The target is a four helix bundle protein from Luteitalea, or possibly one domain of it.

Target sequence: MSTQPRDLTERSLQFSRDLLLFIEREQERRVFPPRLLDQLMRAGTSIGAQNAEADSAISRKHLLSLRARALQEATETQYWLKVLASADRSDSAESIQKLTGQASELVAILTTCVKRLRGQ

Starting binder sequence: SSKAFEAAQKVKDKENFTADDIEEVYEAAQEEAPELAPELAEVLRKLNRILSRNGGERGGDIDADISEEDKEELEELRERAVEVAEKVQEKVQQ

Predicted complex (target, then binder):
């Protein structure tokens, strides 16, 4: 069995794992304010939580609600990563760029999902 | 005729019925044939998962790049949906 690049559950779980490792490192470095990292962690891990809940959705309406919430969280995650990128001067840039790419991929996929569920 | 009967007929008659068609049967079955509703819910849940991981969602076309394994599961779920639709019709008829 092969995994598809568009598997939301797999992508968002991997993003959550990468994000947690990044947050742990940045907490040790004390470069960014702890509340900013908390906002990023909450939003970023919520993407996967909404997608995991969607795995048991039965109705179109419920599935749309969960995907729309995941999209909102992915968009917020992009914003917090942009804030970090604007404040970072050195060692975190590659990690932030990687996470930003992953978040942007999630936004793109979720946008398509929401449009299809709305009949667009 | 009953809502469950008519909804089930759409699933049985449509060559390309959708998850939305199955959901119609599920909603009606909750009232008219409640013992069959759980099987329809399981079909819907599995269909939603396969469509989602293959770039599709309900109401859209199935992605042509879907794996053979997922194609086989979709066909099995479609056959199961038709079988349950038949049971729903038998249950609601006098």
């Amino acid at each position: 069995m092969s995994t598809q690049p568009r598997d939301l559950t797999e992508r968002s779980l991997q993003f959550s794992r990468d994000l947690l490792l990044f947050i742990e490192r940045e907490q040790e470095r004390r470069v960014f304010p702890p509340r900013l990292l908390d906002q990023l962690m909450r939003a970023g891990t919520s993407i996967g939580a909404q997608n995991a809940e969607a795995d048991s959705a039965i109705s179109r309406k419920h599935l749309l609600s969960l995907r729309a919430r995941a999209l909102q969280e992915a968009t917020e995650t992009q914003y917090w990563l942009k804030v970090l990128a604007s404040a970072d001067r050195s060692d975190s840039a590659e990690s932030i760029q990687k996470l930003t790419g992953q978040a942007s991929e999630l936004v793109a996929i979720l946008t398509t999902c929401v449009k299809r569920l709305r009949g667009q | 005729s009953s809502k469950a009967f008519e909804a089930a007929q759409k699933v049985k008659d449509k060559e390309n019925f959708t998850a939305d068609d199955i959901e119609e049967v599920y909603e009606a079955a909750q009232e008219e044939a409640p013992e069959l509703a759980p099987e329809l819910a399981e079909v819907l849940r599995k269909l939603n998962r396969i469509l989602s991981r293959n770039g599709g969602e309900r109401g859209g076309d199935i992605d042509a790049d879907i794996s053979e394994e997922d194609k086989e599961e979709l066909e099995e779920l479609r056959e199961r949906a038709v079988e349950v639709a038949e049971k729903v019709q038998e249950k609601v008829q006098q």

All structures and binding outcomes described here are a model's predictions rather than measurements.

## Step 1: R58->K/D65->E

The starting binder served as the reference, the design to beat, for the mutations R58->K/D65->E. In its loop, R58 hydrogen-bonded to the backbone of target I58 and lay against target R60, while D65 only grazed target Q4.

Computed binding went down sharply, and the variant could not be placed reliably on the target. Both mutations preserved charge, so side-chain shape or length probably mattered at one or both sites.

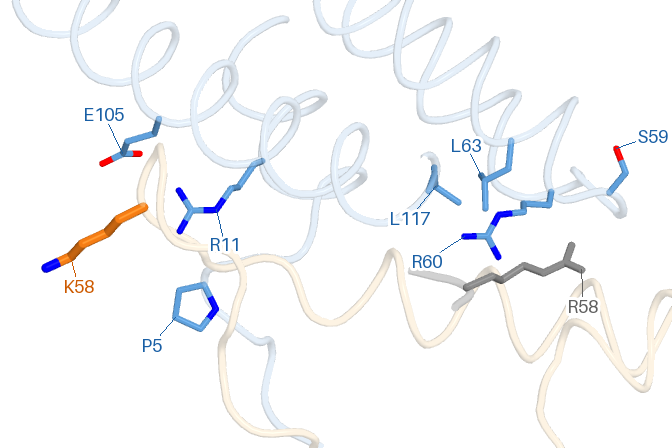
R58->K laid onto the reference pose near target S59, R60, L63 and L117, with the old side chain gray, the new one orange and target residues blue. Here and below, any dashes link polar atoms that lie close in one sampled model; the discussion ignores those that don't recur across predictions.

## Step 2: R49->Y

In the binder's third helix, R49->Y replaced an arginine that rested against target D55 and formed a salt bridge with it.

The result was a large drop in computed binding, with no dependable pose. Tyrosine carries no positive charge, and losing the pairing with the aspartate is a likely cause.

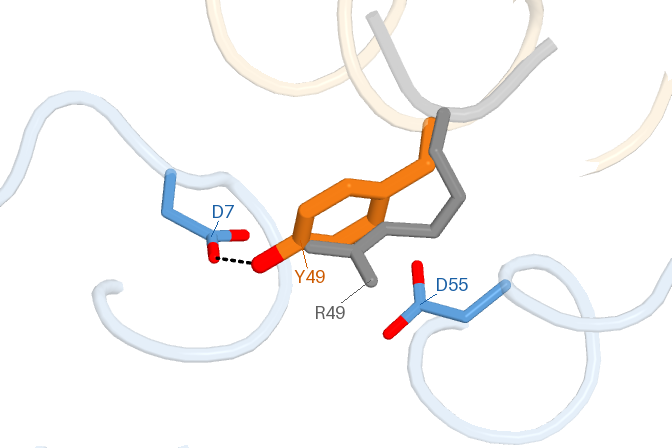
R49->Y beside target D7 and D55.

## Step 3: R45->M/E57->S

R45->M/E57->S removed two charges from the binder. R45, in the third helix, had leaned on target S56. E57, in the loop, had made a salt bridge with target R67 and touched target C113 and L117.

Computed binding went down, and the binder's placement became uncertain. Serine cannot replace glutamate in a salt bridge, which may explain the loss, although the methionine could also have contributed.

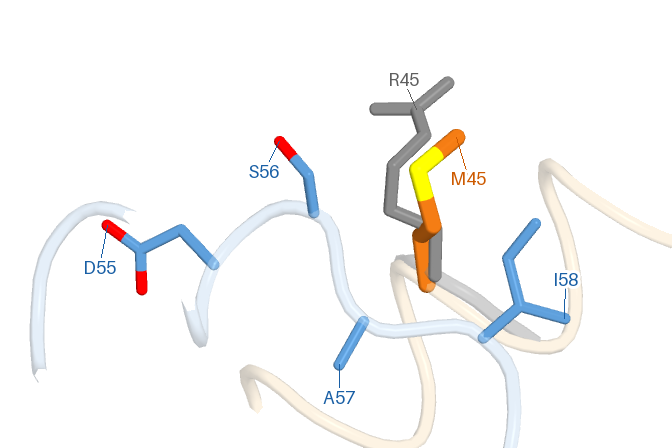
R45->M with target D55, S56, A57 and I58.

## Step 4: R58->Y

R58->Y put an aromatic ring where the binder's arginine had reached the backbone of target I58 and the side of target R60.

Computed binding fell steeply. No trustworthy pose emerged to explain why, but this single mutation showed that position 58 was sensitive in its own right.

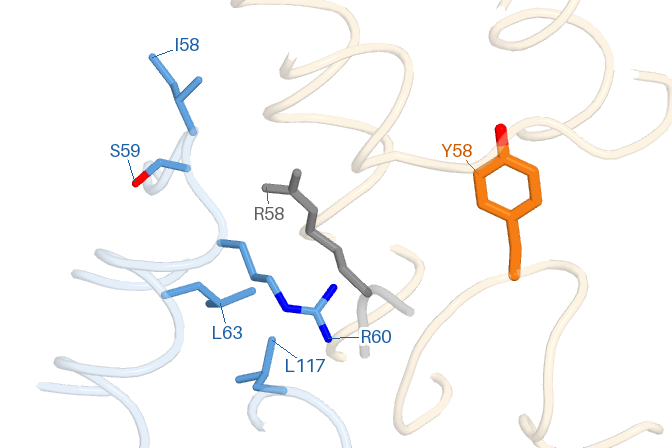
R58->Y laid onto the reference pose, with target I58, S59, R60, L63 and L117.

## Step 5: D63->E

D63->E lengthened an acidic side chain in the binder's loop by one carbon. The aspartate had formed a salt bridge with target R6.

Computed binding went up, and this variant became the reference. E63 had no lasting contact with the target, so the gain came despite a lost salt bridge, and the contacts do not explain it.

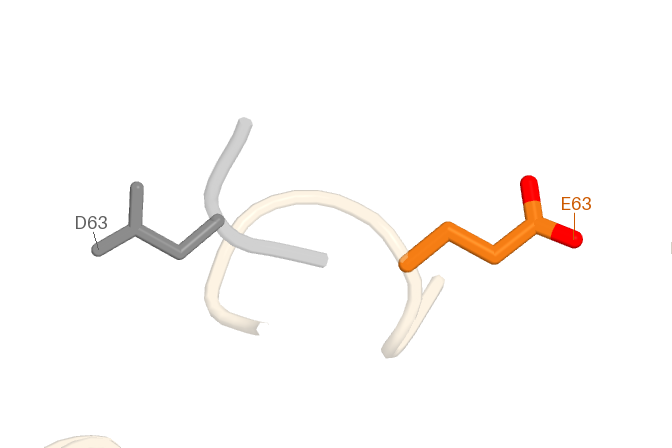
D63->E with the old binder laid onto the new pose and no target residue near enough to draw.

## Step 6: D65->E/S67->K

With E63 in place, D65->E/S67->K changed two binder loop residues that each brushed target R6.

This sent computed binding far down and left no convincing pose. The new lysine might have been repelled by target R6. However, D65->E was also part of the loss in step 1, and neither mutation was tested alone.

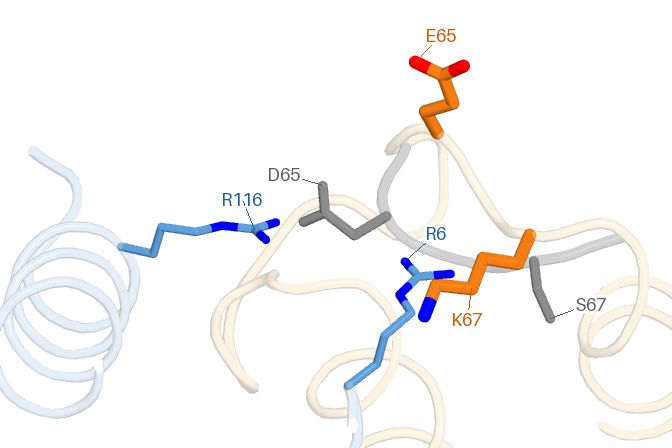
D65->E/S67->K laid onto the reference pose, near target R6 and R116.

## Step 7: R58->Y

R58->Y was tried on the reference carrying E63, where the arginine still bonded to the backbone of target I58 and touched target R60.

Computed binding went down by a wide margin. The tyrosine kept the hydrogen bond and spread across target I58, S59, R60, L63 and L117, while binder E57 lost its contact with L117. The ring may have crowded its neighbor, a reminder that broader contact at one position can come at a cost to another.

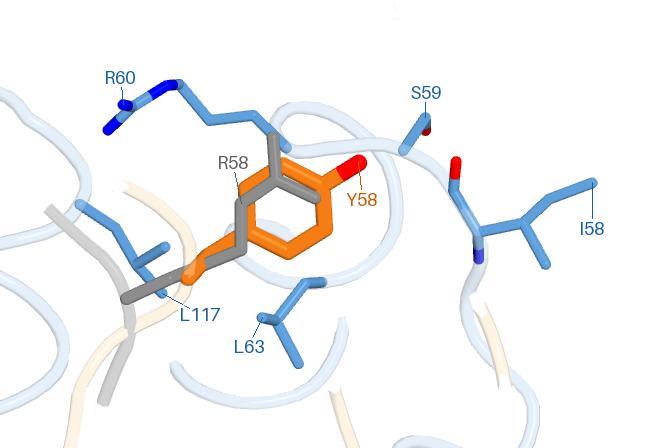
R58->Y among target I58, S59, R60, L63 and L117.

## Step 8: L44->F/R58->F

L44->F/R58->F introduced two phenylalanines around target I58. Binder L44 had pressed on that residue from the third helix, and binder R58 had bonded to its backbone while resting on target R60.

A steep fall in computed binding followed, and the model could not settle on a complex. There may have been too little room for the rings, though their separate effects were not resolved here.

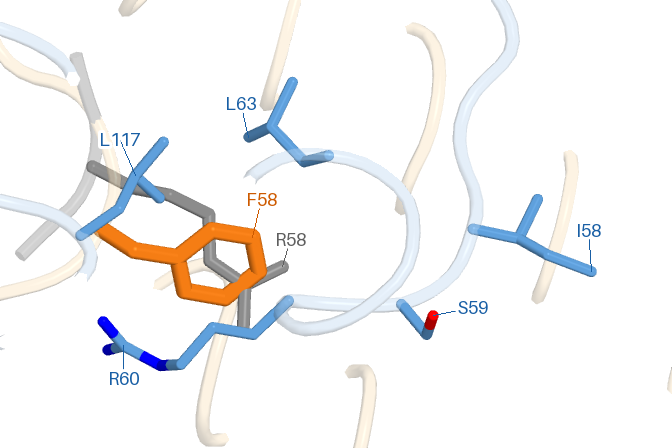
R58->F with target I58, S59, R60, L63 and L117.

## Step 9: K3->P

K3->P changed a lysine near the start of the binder's first helix that had no regular contact with the target.

Computed binding dropped. The proline made no regular contact either, so the effect was presumably indirect. Proline lacks a backbone amide hydrogen and restricts backbone angles, which may have disturbed the helix.

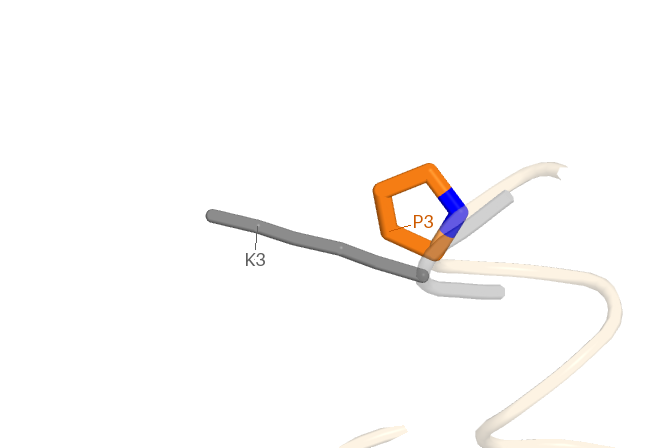
K3->P, with no target residue close enough to show.

## Step 10: D20->E/R45->L

D20->E/R45->L altered the binder's second and third helices together. D20 had sat against target R60 in a salt bridge, and R45 had touched target S56.

Computed binding went down heavily, with no reliable pose to inspect. A longer acid may have misaligned the salt bridge, or leucine may have suited the polar serine poorly. As in step 3, the effect of replacing R45 was tangled with another mutation.

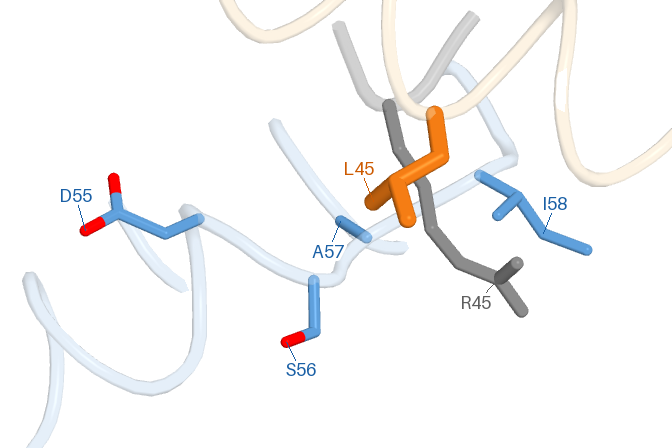
R45->L beside target D55, S56, A57 and I58.

## Step 11: A64->V

A64->V enlarged a binder loop residue that had no persistent partner on the target.

Computed binding rose, and the new reference carried both E63 and V64. The valine found no persistent partner either. Its branched side chain might have steadied the loop, but nothing in the contacts accounts for the gain.

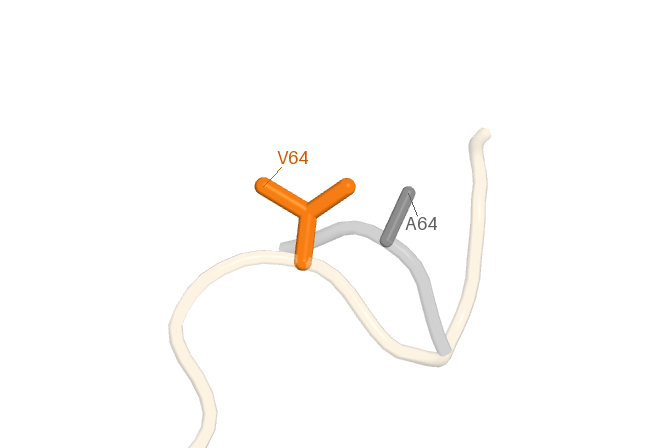
A64->V, with no target residue within drawing range.

## Step 12: Y26->L

In the binder's second helix, Y26->L swapped the aromatic ring that lay against target I58 for a smaller hydrophobic side chain.

Computed binding plunged, and the predicted arrangement was no longer dependable. Hydrophobic character alone was apparently insufficient, perhaps because leucine lacks the reach and flat face that tyrosine offered the isoleucine.

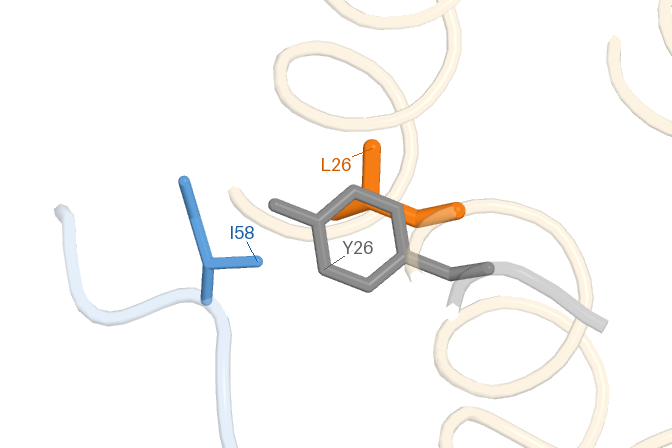
Y26->L next to target I58.

## Step 13: R58->F

R58->F was made alone, replacing the binder arginine that hydrogen-bonded to the backbone of target I58 and leaned on target R60.

Computed binding went down. The ring touched target I58, S59, R60 and L63 but could not make the hydrogen bond. Binder N48 gained a bond to the backbone of target A54, while binder A41 lost target I58, and binder E57 lost both target L63 and its salt bridge with target R67.

Tyrosine had kept the hydrogen bond in step 7 and still fared badly. What the two rings shared was a disturbance of E57, which makes that a plausible common cause.

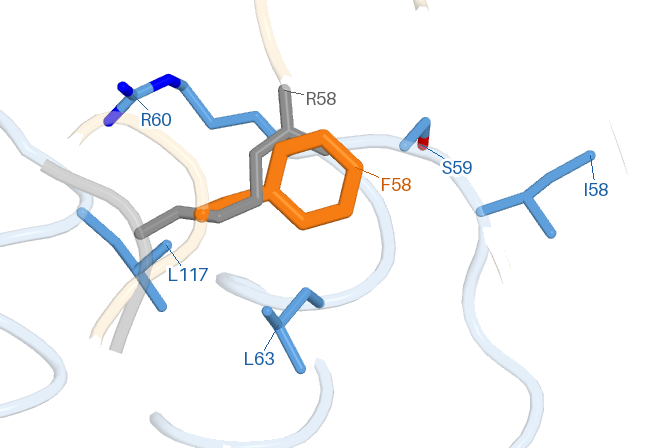
R58->F among target I58, S59, R60, L63 and L117.

## Step 14: K3->P/L47->A

K3->P/L47->A combined the first-helix proline with a shorter side chain in the binder's third helix. Neither original residue consistently touched the target.

The fall in computed binding was large, and no clear pose remained. K3->P alone had cost less on an earlier reference, so L47->A may have added damage by loosening the binder's own packing.

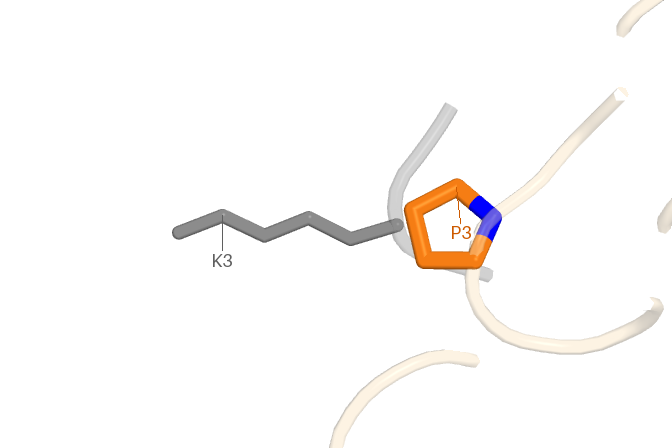
K3->P laid onto the reference pose, with no target residue near enough to draw.

## Step 15: N54->S

At the end of the binder's third helix, N54->S shortened a residue whose backbone hydrogen-bonded to target R6.

Computed binding went far down. The binder shifted, leaving S54 just skimming target R116, and binder E57 lost its salt bridge with target R67 along with its contacts to target L63 and C113. Although the original bond used the backbone, the asparagine side chain may have helped shape the turn into the loop.

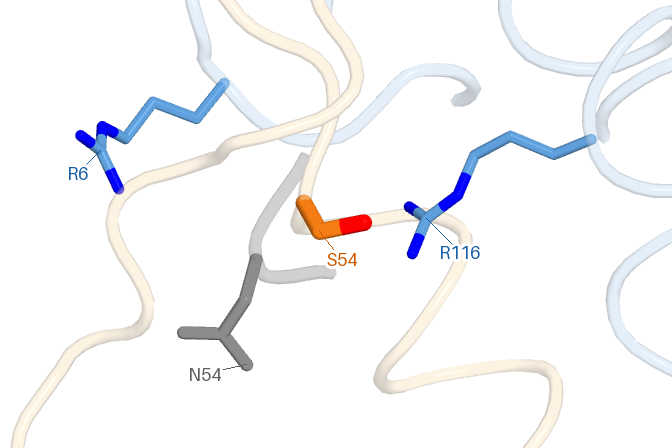
N54->S with target R6 and R116.

## Step 16: G56->V

G56->V added a branched, hydrophobic side chain to the binder's loop, where glycine had made only glancing contact with target R116.

Computed binding dropped sharply, and the valine established no stable contact. Branching so close to the backbone may have strained the loop, and a nonpolar group had little to offer the nearby charge.

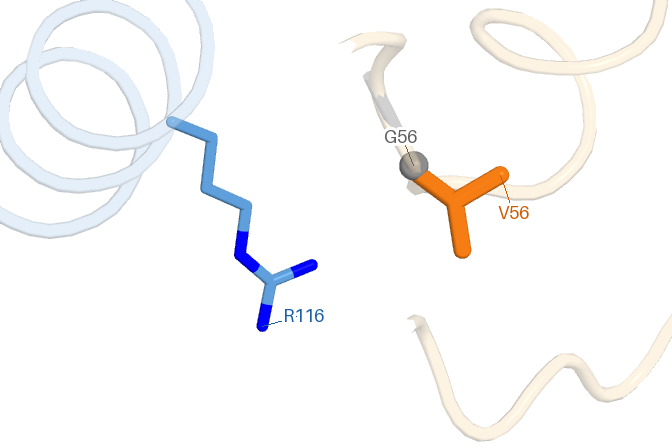
G56->V near target R116.

## Step 17: D20->Y

D20->Y replaced the binder's second-helix aspartate that nestled against target R60 and paired with its charge.

Down went computed binding, by a large amount, and the binder had no well-defined placement. A bulky, neutral tyrosine cannot keep that salt bridge. Together with the less conclusive step 10, this suggested that a short acid suited the site.

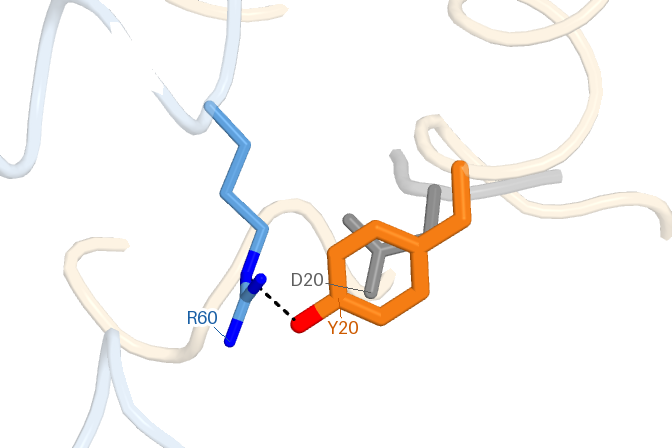
D20->Y beside target R60.

## Step 18: R58->Y/G59->S

R58->Y/G59->S changed adjacent residues in the binder's loop. R58 had held the backbone of target I58 and touched target R60, while G59 had lightly brushed target R60 and R116.

Computed binding fell a long way, without a credible pose. The tyrosine alone had already caused large losses, so it may have been enough here too, and the serine did not rescue it.

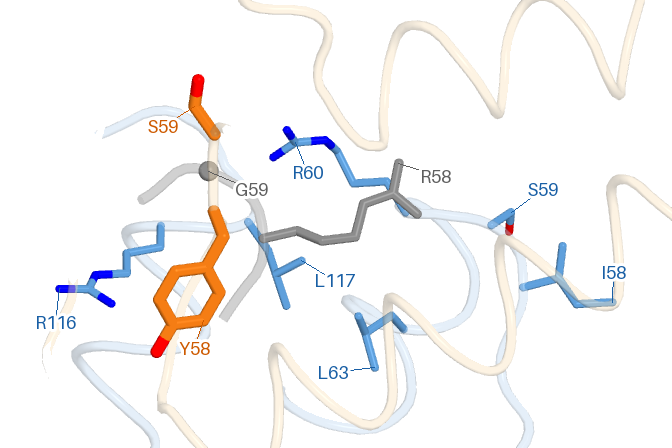
R58->Y/G59->S laid onto the reference pose, with target I58, S59, R60, L63, R116 and L117.

## Step 19: G56->E/E63->D

G56->E/E63->D added an acid to the binder's loop and restored the original aspartate at position 63. G56 had grazed target R116, and E63 had no regular target contact.

Computed binding went up, making this variant the reference. E56 formed a salt bridge with target R116, whereas D63 did not recover its earlier bridge to target R6. The new charge pair is the likeliest explanation, though neither mutation was isolated on this reference. It would also fit step 16, since glutamate is unbranched near the backbone and complements arginine in a way valine cannot.

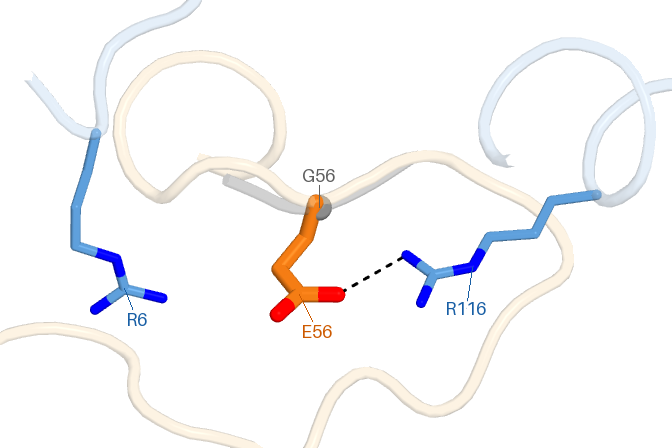
G56->E with target R6 and R116.

## The best design and what the target wants

Step 19 gave the best design, with computed binding far above the start and a confidently predicted interface. Because position 63 had returned to aspartate, its net mutations were just G56->E/A64->V.

Final binder sequence: SSKAFEAAQKVKDKENFTADDIEEVYEAAQEEAPELAPELAEVLRKLNRILSRNGEERGGDIDVDISEEDKEELEELRERAVEVAEKVQEKVQQ

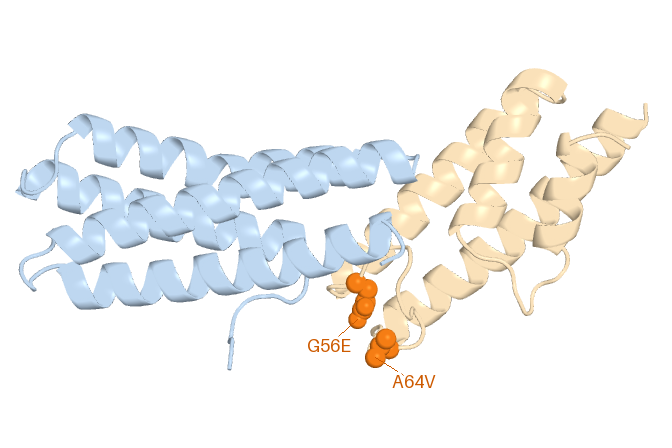
The whole final complex, with the target pale blue, the binder pale orange and the side chains changed by G56->E/A64->V as orange spheres.

The predictions favored a binder that surrounds target I58 with hydrophobic side chains: aromatic Y26, small A41 and aliphatic L44. Polar binder residues held the nearby backbone, with N48 bonding to target A57 and I58, R58 to target I58, and E23 to target R60. Binder residues S52 to G55 used their own backbone to hold target R6 to L8. Several of these roles, including those of E23, A41 and N48, rest on the modelled structure alone.

Around that center, the predictions favored matched charges. Binder acids D20, E56 and E57 met target R60, R116 and R67 respectively, and binder R49 met target D7 and D55. E57 also lay against target L63, C113 and L117, and it lost contacts in several variants whose computed binding fell.

The models disfavored aromatic rings at binder positions 20, 49 and 58, as well as leucine at 26, serine at 54, valine at 56 and proline at 3. In and around the binder's loop, they preferred asparagine at 54, acids at 56 and 57, arginine at 58 and valine at 64.